Biochemist: What surface does this 83-residue minibinder cover on the DUF2750 domain-containing protein from Capnocytophaga?

Target: MQQELLDSYYHFIREVVTTQTVYCLRDVQSEYVAACTSNDFVSQDQEEEVGVFVFWSEKEAAEACQKEEWEEYKVDEIPLSEFMEEWCLDMYQDDIVAGINFSSDLYGYEESALELLKTLIDEVEVQRVSLSFNSFTSLDDLKEYVKENEIE

Starting binder: QQPNQMIPVAAFFQRLRRDLPELTELDELYYEFGRRLGRTKMFRLVLRYRRAVAEATPEELLAVFEQFAADAEEAIEEVEAAQ

Folding the sequences together gives this model.
Amino acid sequence: MQQELLDSYYHFIREVVTTQTVYCLRDVQSEYVAACTSNDFVSQDQEEEVGVFVFWSEKEAAEACQKEEWEEYKVDEIPLSEFMEEWCLDMYQDDIVAGINFSSDLYGYEESALELLKTLIDEVEVQRVSLSFNSFTSLDDLKEYVKENEIE
Amino acid sequence: QQPNQMIPVAAFFQRLRRDLPELTELDELYYEFGRRLGRTKMFRLVLRYRRAVAEATPEELLAVFEQFAADAEEAIEEVEAAQ
């Protein structure tokens, strides 16, 4: 079970770098992404819930989760560069965890947004994919920023 | 191991719309808070208040919203001062 979740996590890493596309479910009216409470992370002080934003490598995987509270949500696409430079960094700053390739029963791997970003950077380098960023001049610029902001 | 639990963000705003219909600027305030705070800080505020909104009586709900809005305004001031 844990190995299956980890395999699905690494499938996400490889696939989104190949396609340069991340899928989410988003409420059209509020623009919020599909969110869960975390099973694997607790807040530093253990008094607050930890939120999880959920992402998928395939459109069909996201569609399988369009039920219950997310029934009216729509599948949306996030360019990989935007996911890396905005979503991951914003989530890390605000202690929001990433939920990756959740099944229709909502089992899936959770990961720190900063660790996810570092793993994506490594995969971009492995695949030799070219990315353009709005807030950074290059992947190396983003990588250096991550090193400077790695804490605790 | 248990499955992850959905956070019903839509229910948060549906409750406010339903039980505070006289608050006609709700959607405008919500849009402006999200734009000025960004999605992650706005989500953290929703997460903080979701149980209070769910548990409030109709009589209490306006006061709960006013505290939510005050916290949003304070957070906006902090974000914009750092720019």
């Amino acid at each position: 079970m844990q190995q299956e979740l980890l395999d699905s996590y690494y499938h996400f890493i490889r696939e989104v770098v190949t396609t340069q596309t991340v899928y989410c479910l988003r409420d059209v009216q509020s623009e919020y992404v599909a969110a869960c409470t975390s099973n694997d992370f607790v807040s530093q002080d253990q008094e607050e819930e930890v939120g999880v934003f959920v992402f998928w490598s395939e459109k069909e995987a996201a569609e399988a989760c369009q039920k219950e509270e997310w029934e009216e949500y729509k599948v949306d696409e996030i360019p990989l560069s935007e996911f890396m430079e905005e979503w991951c960094l914003d989530m890390y700053q605000d202690d929001i965890v990433a939920g990756i390739n959740f099944s229709s029963d909502l089992y899936g791997y959770e990961e720190s947004a900063l660790e996810l970003l570092k793993t994506l950077i490594d995969e971009v380098e492995v695949q030799r994919v070219s990315l353009s960023f709005n807030s950074f001049t290059s992947l190396d610029d983003l990588k250096e920023y991550v090193k400077e902001n790695e804490i605790e | 191991q248990q499955p992850n639990q959905m956070i019903p963000v839509a229910a948060f705003f549906q409750r406010l719309r339903r039980d505070l219909p006289e608050l006609t600027e709700l959607d405008e305030l919500y849009y402006e808070f999200g734009r000025r705070l960004g999605r992650t800080k706005m989500f953290r505020l929703v997460l903080r208040y979701r149980r209070a909104v769910a548990e409030a009586t109709p009589e209490e709900l306006l006061a709960v919203f006013e505290q939510f809005a005050a916290d949003a305004e304070e957070a906006i001031e902090e974000v914009e001062a750092a720019q």

Structural biologist: A patch of strands, loops and helix where acidic side chains surround hydrophobic ones such as the target's Y32, F53 and I96. The binder meets it mainly with its N-terminal loop and third helix. Every structure and binding outcome here is predicted, not measured.

Biochemist: Would the binder mutations I7V and L47F hurt how it sticks?

Structural biologist: No, they should actually help. In helix 3, L47 touches just target E49, while phenylalanine also reaches T37, V50 and G51, plausibly filling spare room. Loop residue 7 loses contact with target T37 but keeps its backbone hydrogen bond to A35. Both mutations carry forward.

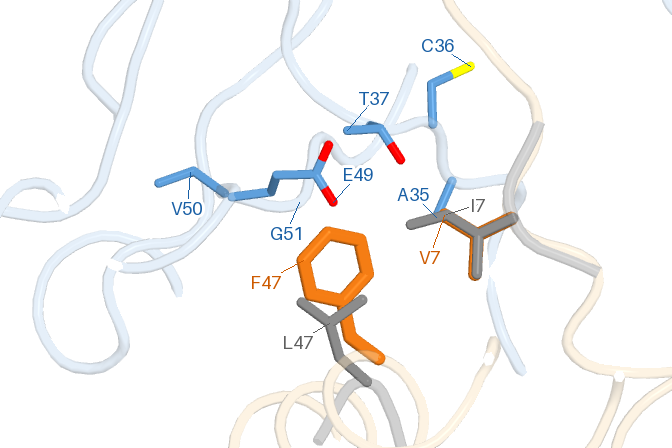
I7V and L47F by target A35, T37 and E49, with old side chains gray, new ones orange and the target blue. The close-ups each come from a single predicted structure, whose polar contacts are dashed; the description keeps to bonds found in a majority of the models.

Biochemist: Is Q5R with R50N an upgrade?

Structural biologist: No, a predicted downgrade. Loop R5 gains a salt bridge to target E49, but helix 3 loses one to the same residue when R50 goes. Binder N4 also loses hydrogen bonds to target T37 and E110.

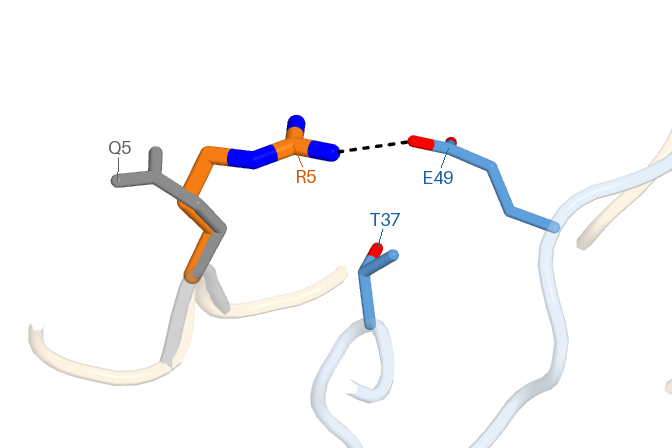
Q5R beside target T37 and E49.

Biochemist: Is it correct that adding Q2P, N4R and F43V outperforms the best design so far?

Structural biologist: Correct, it's predicted to, and all three stay. In the loop, R4 replaces asparagine's hydrogen bond to target E110 with salt bridges to D40 and E110, a good match for this acidic edge. P2 only grazes target N39. In helix 3, V43 keeps target F53 and I96, trading A35 and G51 for Y32. I can't divide the credit.

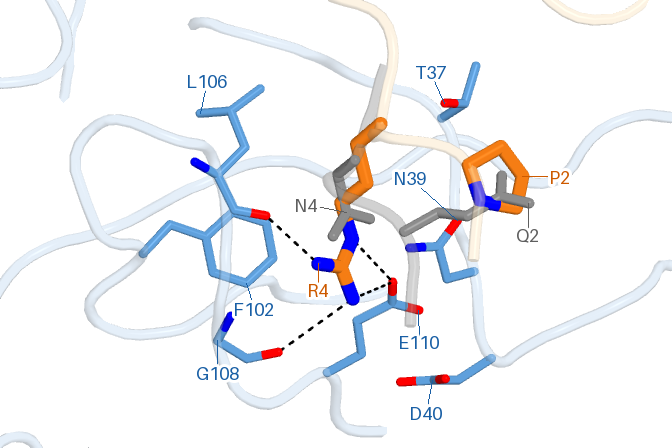
N4R and Q2P near target N39, D40 and E110.

Biochemist: Would A10F with R39G weaken binding?

Structural biologist: Yes, it's predicted to hurt badly, though no reliable pose emerges. A10 in helix 1 hardly reaches target D27, while R39 in helix 3 pairs with E86 and D90 and lies against W87. Glycine offers no side chain and may destabilize the helix, but either mutation could be responsible.

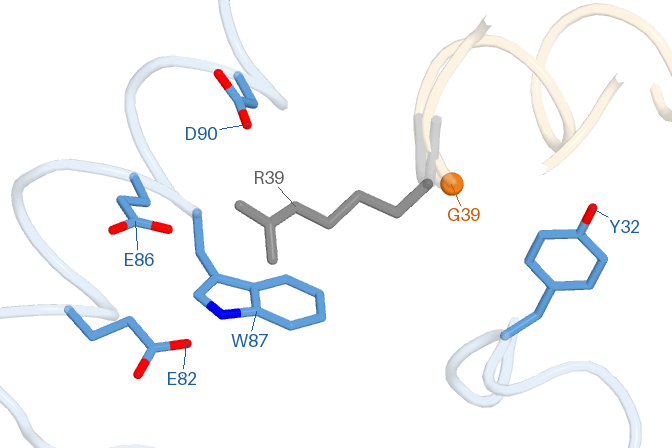
R39G near target E86, W87 and D90.

Biochemist: Are V9S and M42V an upgrade?

Structural biologist: No, a modelled downgrade. These residues, in helices 1 and 3, touch target Y32 before and after, though smaller or more polar side chains may cover its ring less well. Binder R4 also loses its salt bridge to target D40.

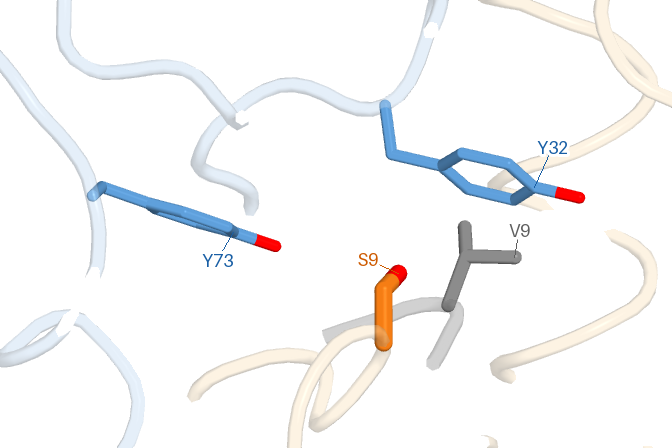
V9S beside target Y32 and Y73.

Biochemist: Is it fair to say R39K, V43I and R51N together beat the best design so far?

Structural biologist: No, they're predicted to fall far short. All are in helix 3. K39 keeps the salt bridge to target D90 but not E86, I43 loses target I96, and N51 gives up the pairing with target E49. The losses may add up.

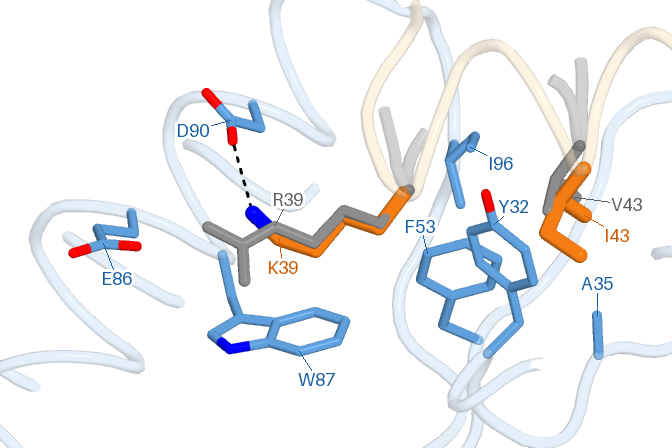
R39K and V43I near target F53, E86, D90 and I96.

Biochemist: Would R4F, V7I and G34R hurt?

Structural biologist: Yes, severely, by prediction. F4 still lies against target C36, F102 and L106, but cannot make arginine's salt bridges, my main suspect. I7 loses contact with target C36. R34 in helix 2 adds a hydrogen bond to the backbone of target S30, apparently not enough to compensate.

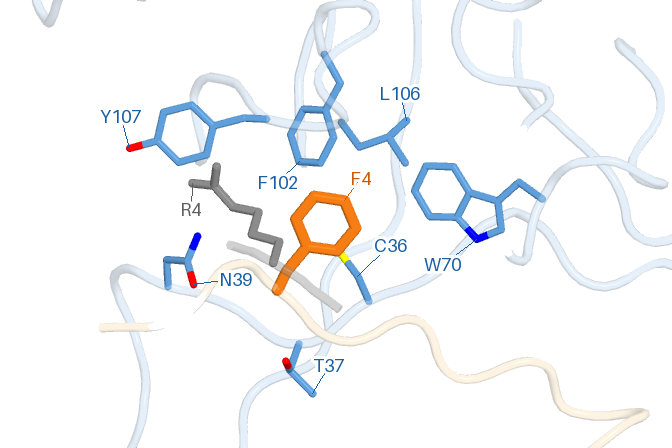
R4F among target C36, W70, F102 and L106.

Biochemist: Is Y30M with K41R an upgrade?

Structural biologist: No, more of a sidegrade in the prediction, so neither is kept. Y30 in helix 2 only brushes target S30 and Y32, so methionine has little to lose. In helix 3, arginine preserves lysine's salt bridge to target D94, suggesting either positive residue serves.

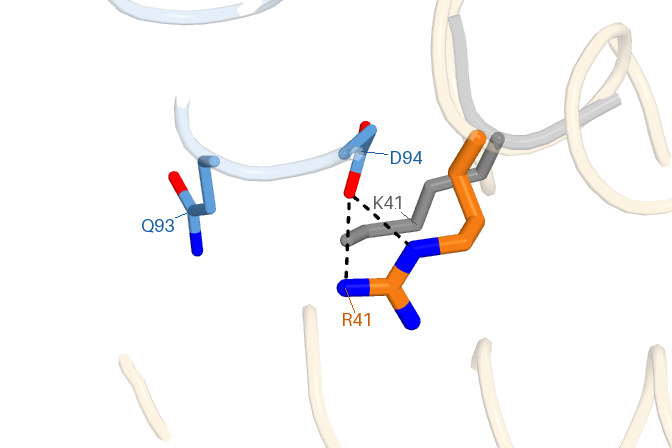
K41R beside target Q93 and D94.

Biochemist: Would I be right that M6P with R39V outperforms the best design so far?

Structural biologist: Yes, it's expected to, and both carry forward. V39 gives up the salt bridges to target E86 and D90, but keeps W87 and adds E31, Y32 and F53. Snug contact with aromatic rings may outweigh exposed charge pairs. P6 loses target E68, retains E69, W70 and L106, and may stiffen the loop.

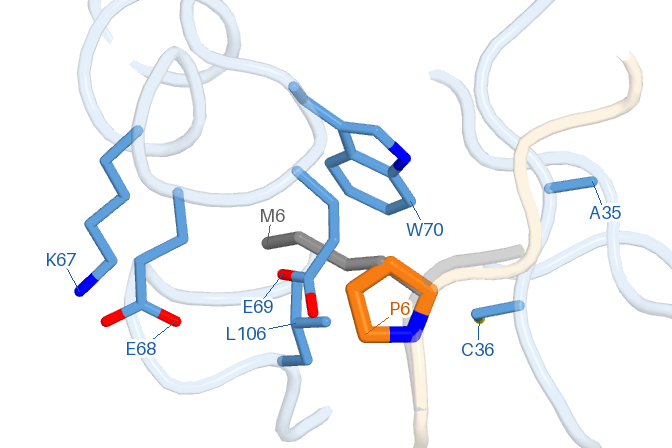
M6P near target E68, E69, W70 and L106.

Biochemist: Would R4Y and K41A hurt its grip?

Structural biologist: Yes, a large loss is predicted. Y4 makes plenty of contact and hydrogen-bonds to target E110, but the salt bridges to D40 and E110 vanish. A41 swaps its salt bridge to target D94 for a backbone hydrogen bond. Losing both positive charges probably matters on so acidic a surface.

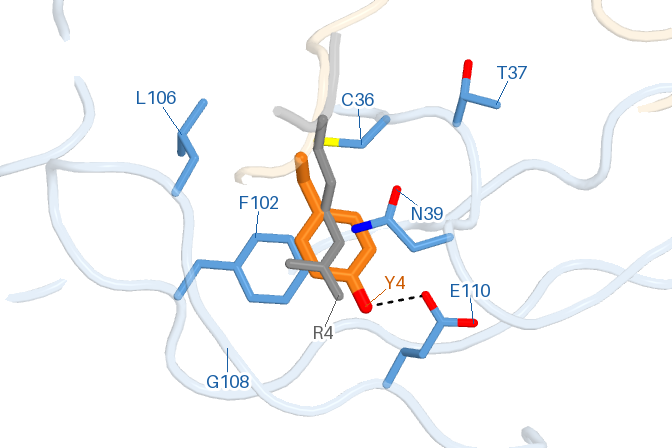
R4Y near target N39, F102 and E110.

Biochemist: Is K41F with F47L an upgrade?

Structural biologist: No, a steep predicted downgrade. F41 touches target D94 but cannot pair with its charge. F47 spreads over target A35, C36, T37, E49 and G51, whereas leucine only skims that area. That fits the earlier hint that this spot suits a broad ring.

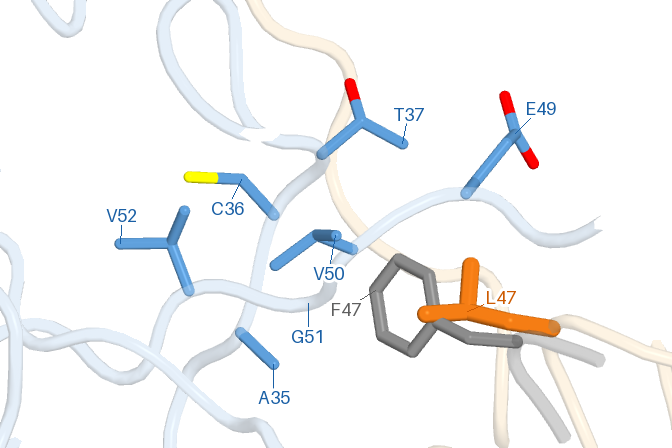
F47L over target A35, C36, T37 and G51.

Biochemist: Is it correct that Y30M, T40H and R48H together outperform the best design so far?

Structural biologist: Incorrect; they're predicted to do much worse, with no dependable pose to inspect. In helix 3, T40 nestles among target F53, D90, M91 and I96 and hydrogen-bonds to D94, where histidine may be too bulky. R48H likely costs a salt bridge to target E48. Y30M seemed tolerated earlier, so I suspect the histidines.

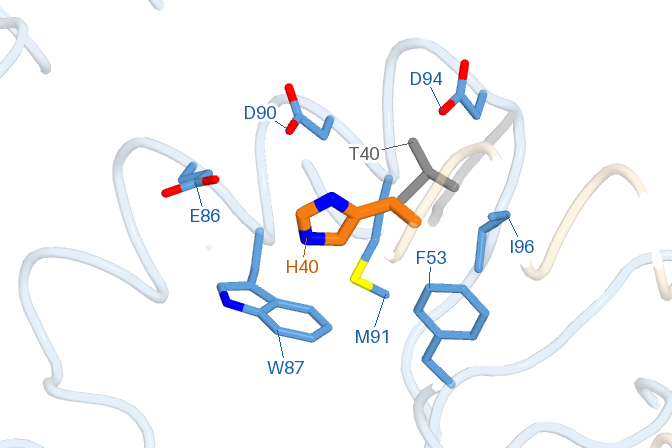
T40H among target F53, M91, D94 and I96.

Biochemist: Would V43A with R50F hurt?

Structural biologist: Yes, it's expected to hurt a lot. A43 keeps only target F53, losing Y32 and I96. Binder F47 shifts toward F53 and I96 and away from C36, T37 and E49, perhaps filling the gap. F50 touches target T37 and E49 but forfeits the salt bridge.

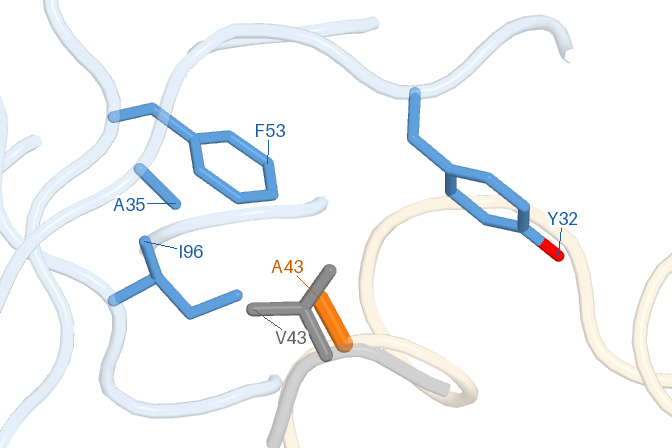
V43A near target Y32, F53 and I96.

Biochemist: Are P2S and V39Y an upgrade?

Structural biologist: No, a major downgrade in the model. S2 loses proline's backbone hydrogen bond to target N39. Y39 gains hydrogen bonds to target R26 and E31 but loses F53, so the larger ring may fit less well.

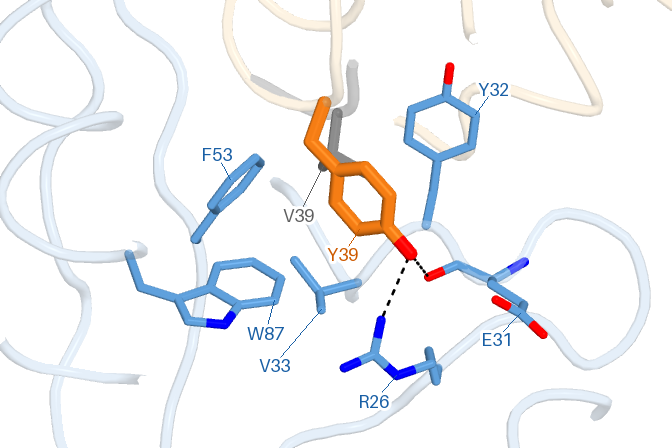
V39Y near target R26, E31, F53 and W87.

Biochemist: Is it right that V7W with V39I beats the best design so far?

Structural biologist: No, it's predicted to trail by a wide margin. W7 keeps the backbone bond to target A35 but loses C36. I39 retains target Y32 and F53 while losing E31 and W87. Both sites may be sensitive to extra bulk, though neither changes alone.

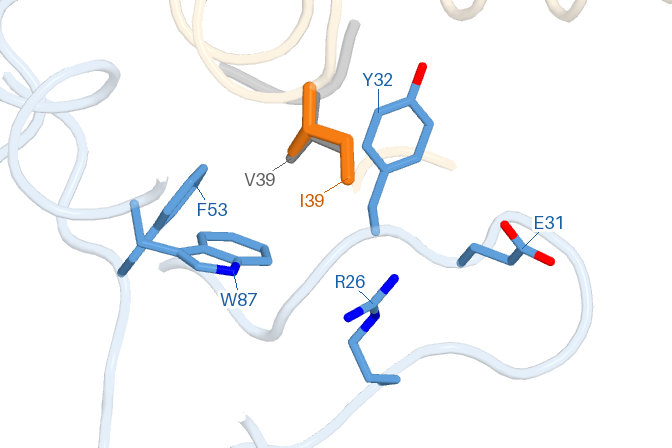
V39I near target E31, Y32, F53 and W87.

Biochemist: Would Q5Y with R50Y hurt binding?

Structural biologist: Yes, it's predicted to hurt greatly, though the pose is too uncertain for contacts to explain why. Q5 hydrogen-bonds through its backbone to target T37, which tyrosine could also do in principle. Tyrosine cannot, however, replace R50's salt bridge to target E49.

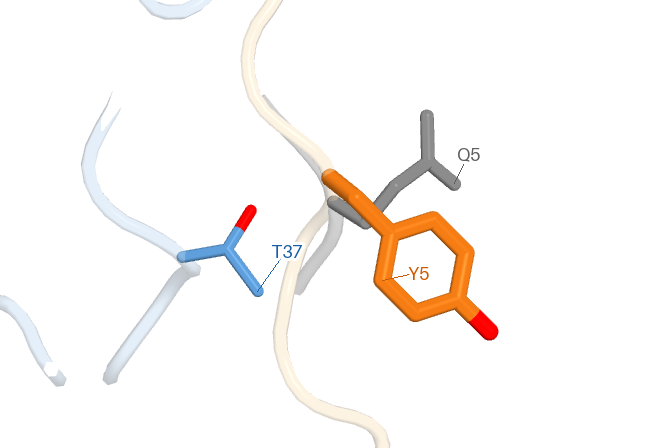
Q5Y beside target T37.

Biochemist: Which design comes out best overall?

Structural biologist: The one carrying Q2P, N4R, M6P, I7V, R39V, F43V and L47F. It has a confidently modelled interface and is predicted to bind far better than the start.

Final binder: QPPRQPVPVAAFFQRLRRDLPELTELDELYYEFGRRLGVTKMVRLVFRYRRAVAEATPEELLAVFEQFAADAEEAIEEVEAAQ

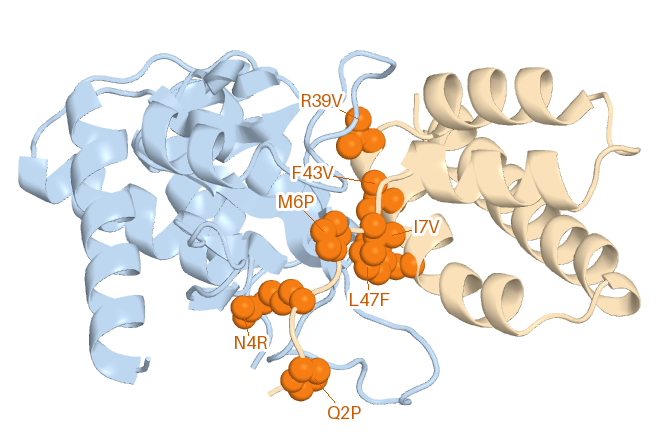
The final complex, target pale blue and binder pale orange, with side chains that differ from the start as orange spheres.

Biochemist: So what does this target want from a binder?

Structural biologist: The predictions favor a loop whose residues 5 and 7 bond backbone to backbone with target T37 and A35, with proline at 6, valine at 7 and arginine at 4 reaching target D40 and E110. In helix 3 they favor compact V39, T40 and V43 against the hydrophobic patch around target F53, and a broad F47 over the neighbouring strands. Around these, positive side chains at binder 41, 44, 48 and 50 meet target D94, D95, E48 and E49.

They argue against removing the charge at binder 4, 41 or 50, adding bulk at 7, 39 or 40, departing from valine at 43, or shrinking 47. Mutations always come in groups here, so each preference is an inference.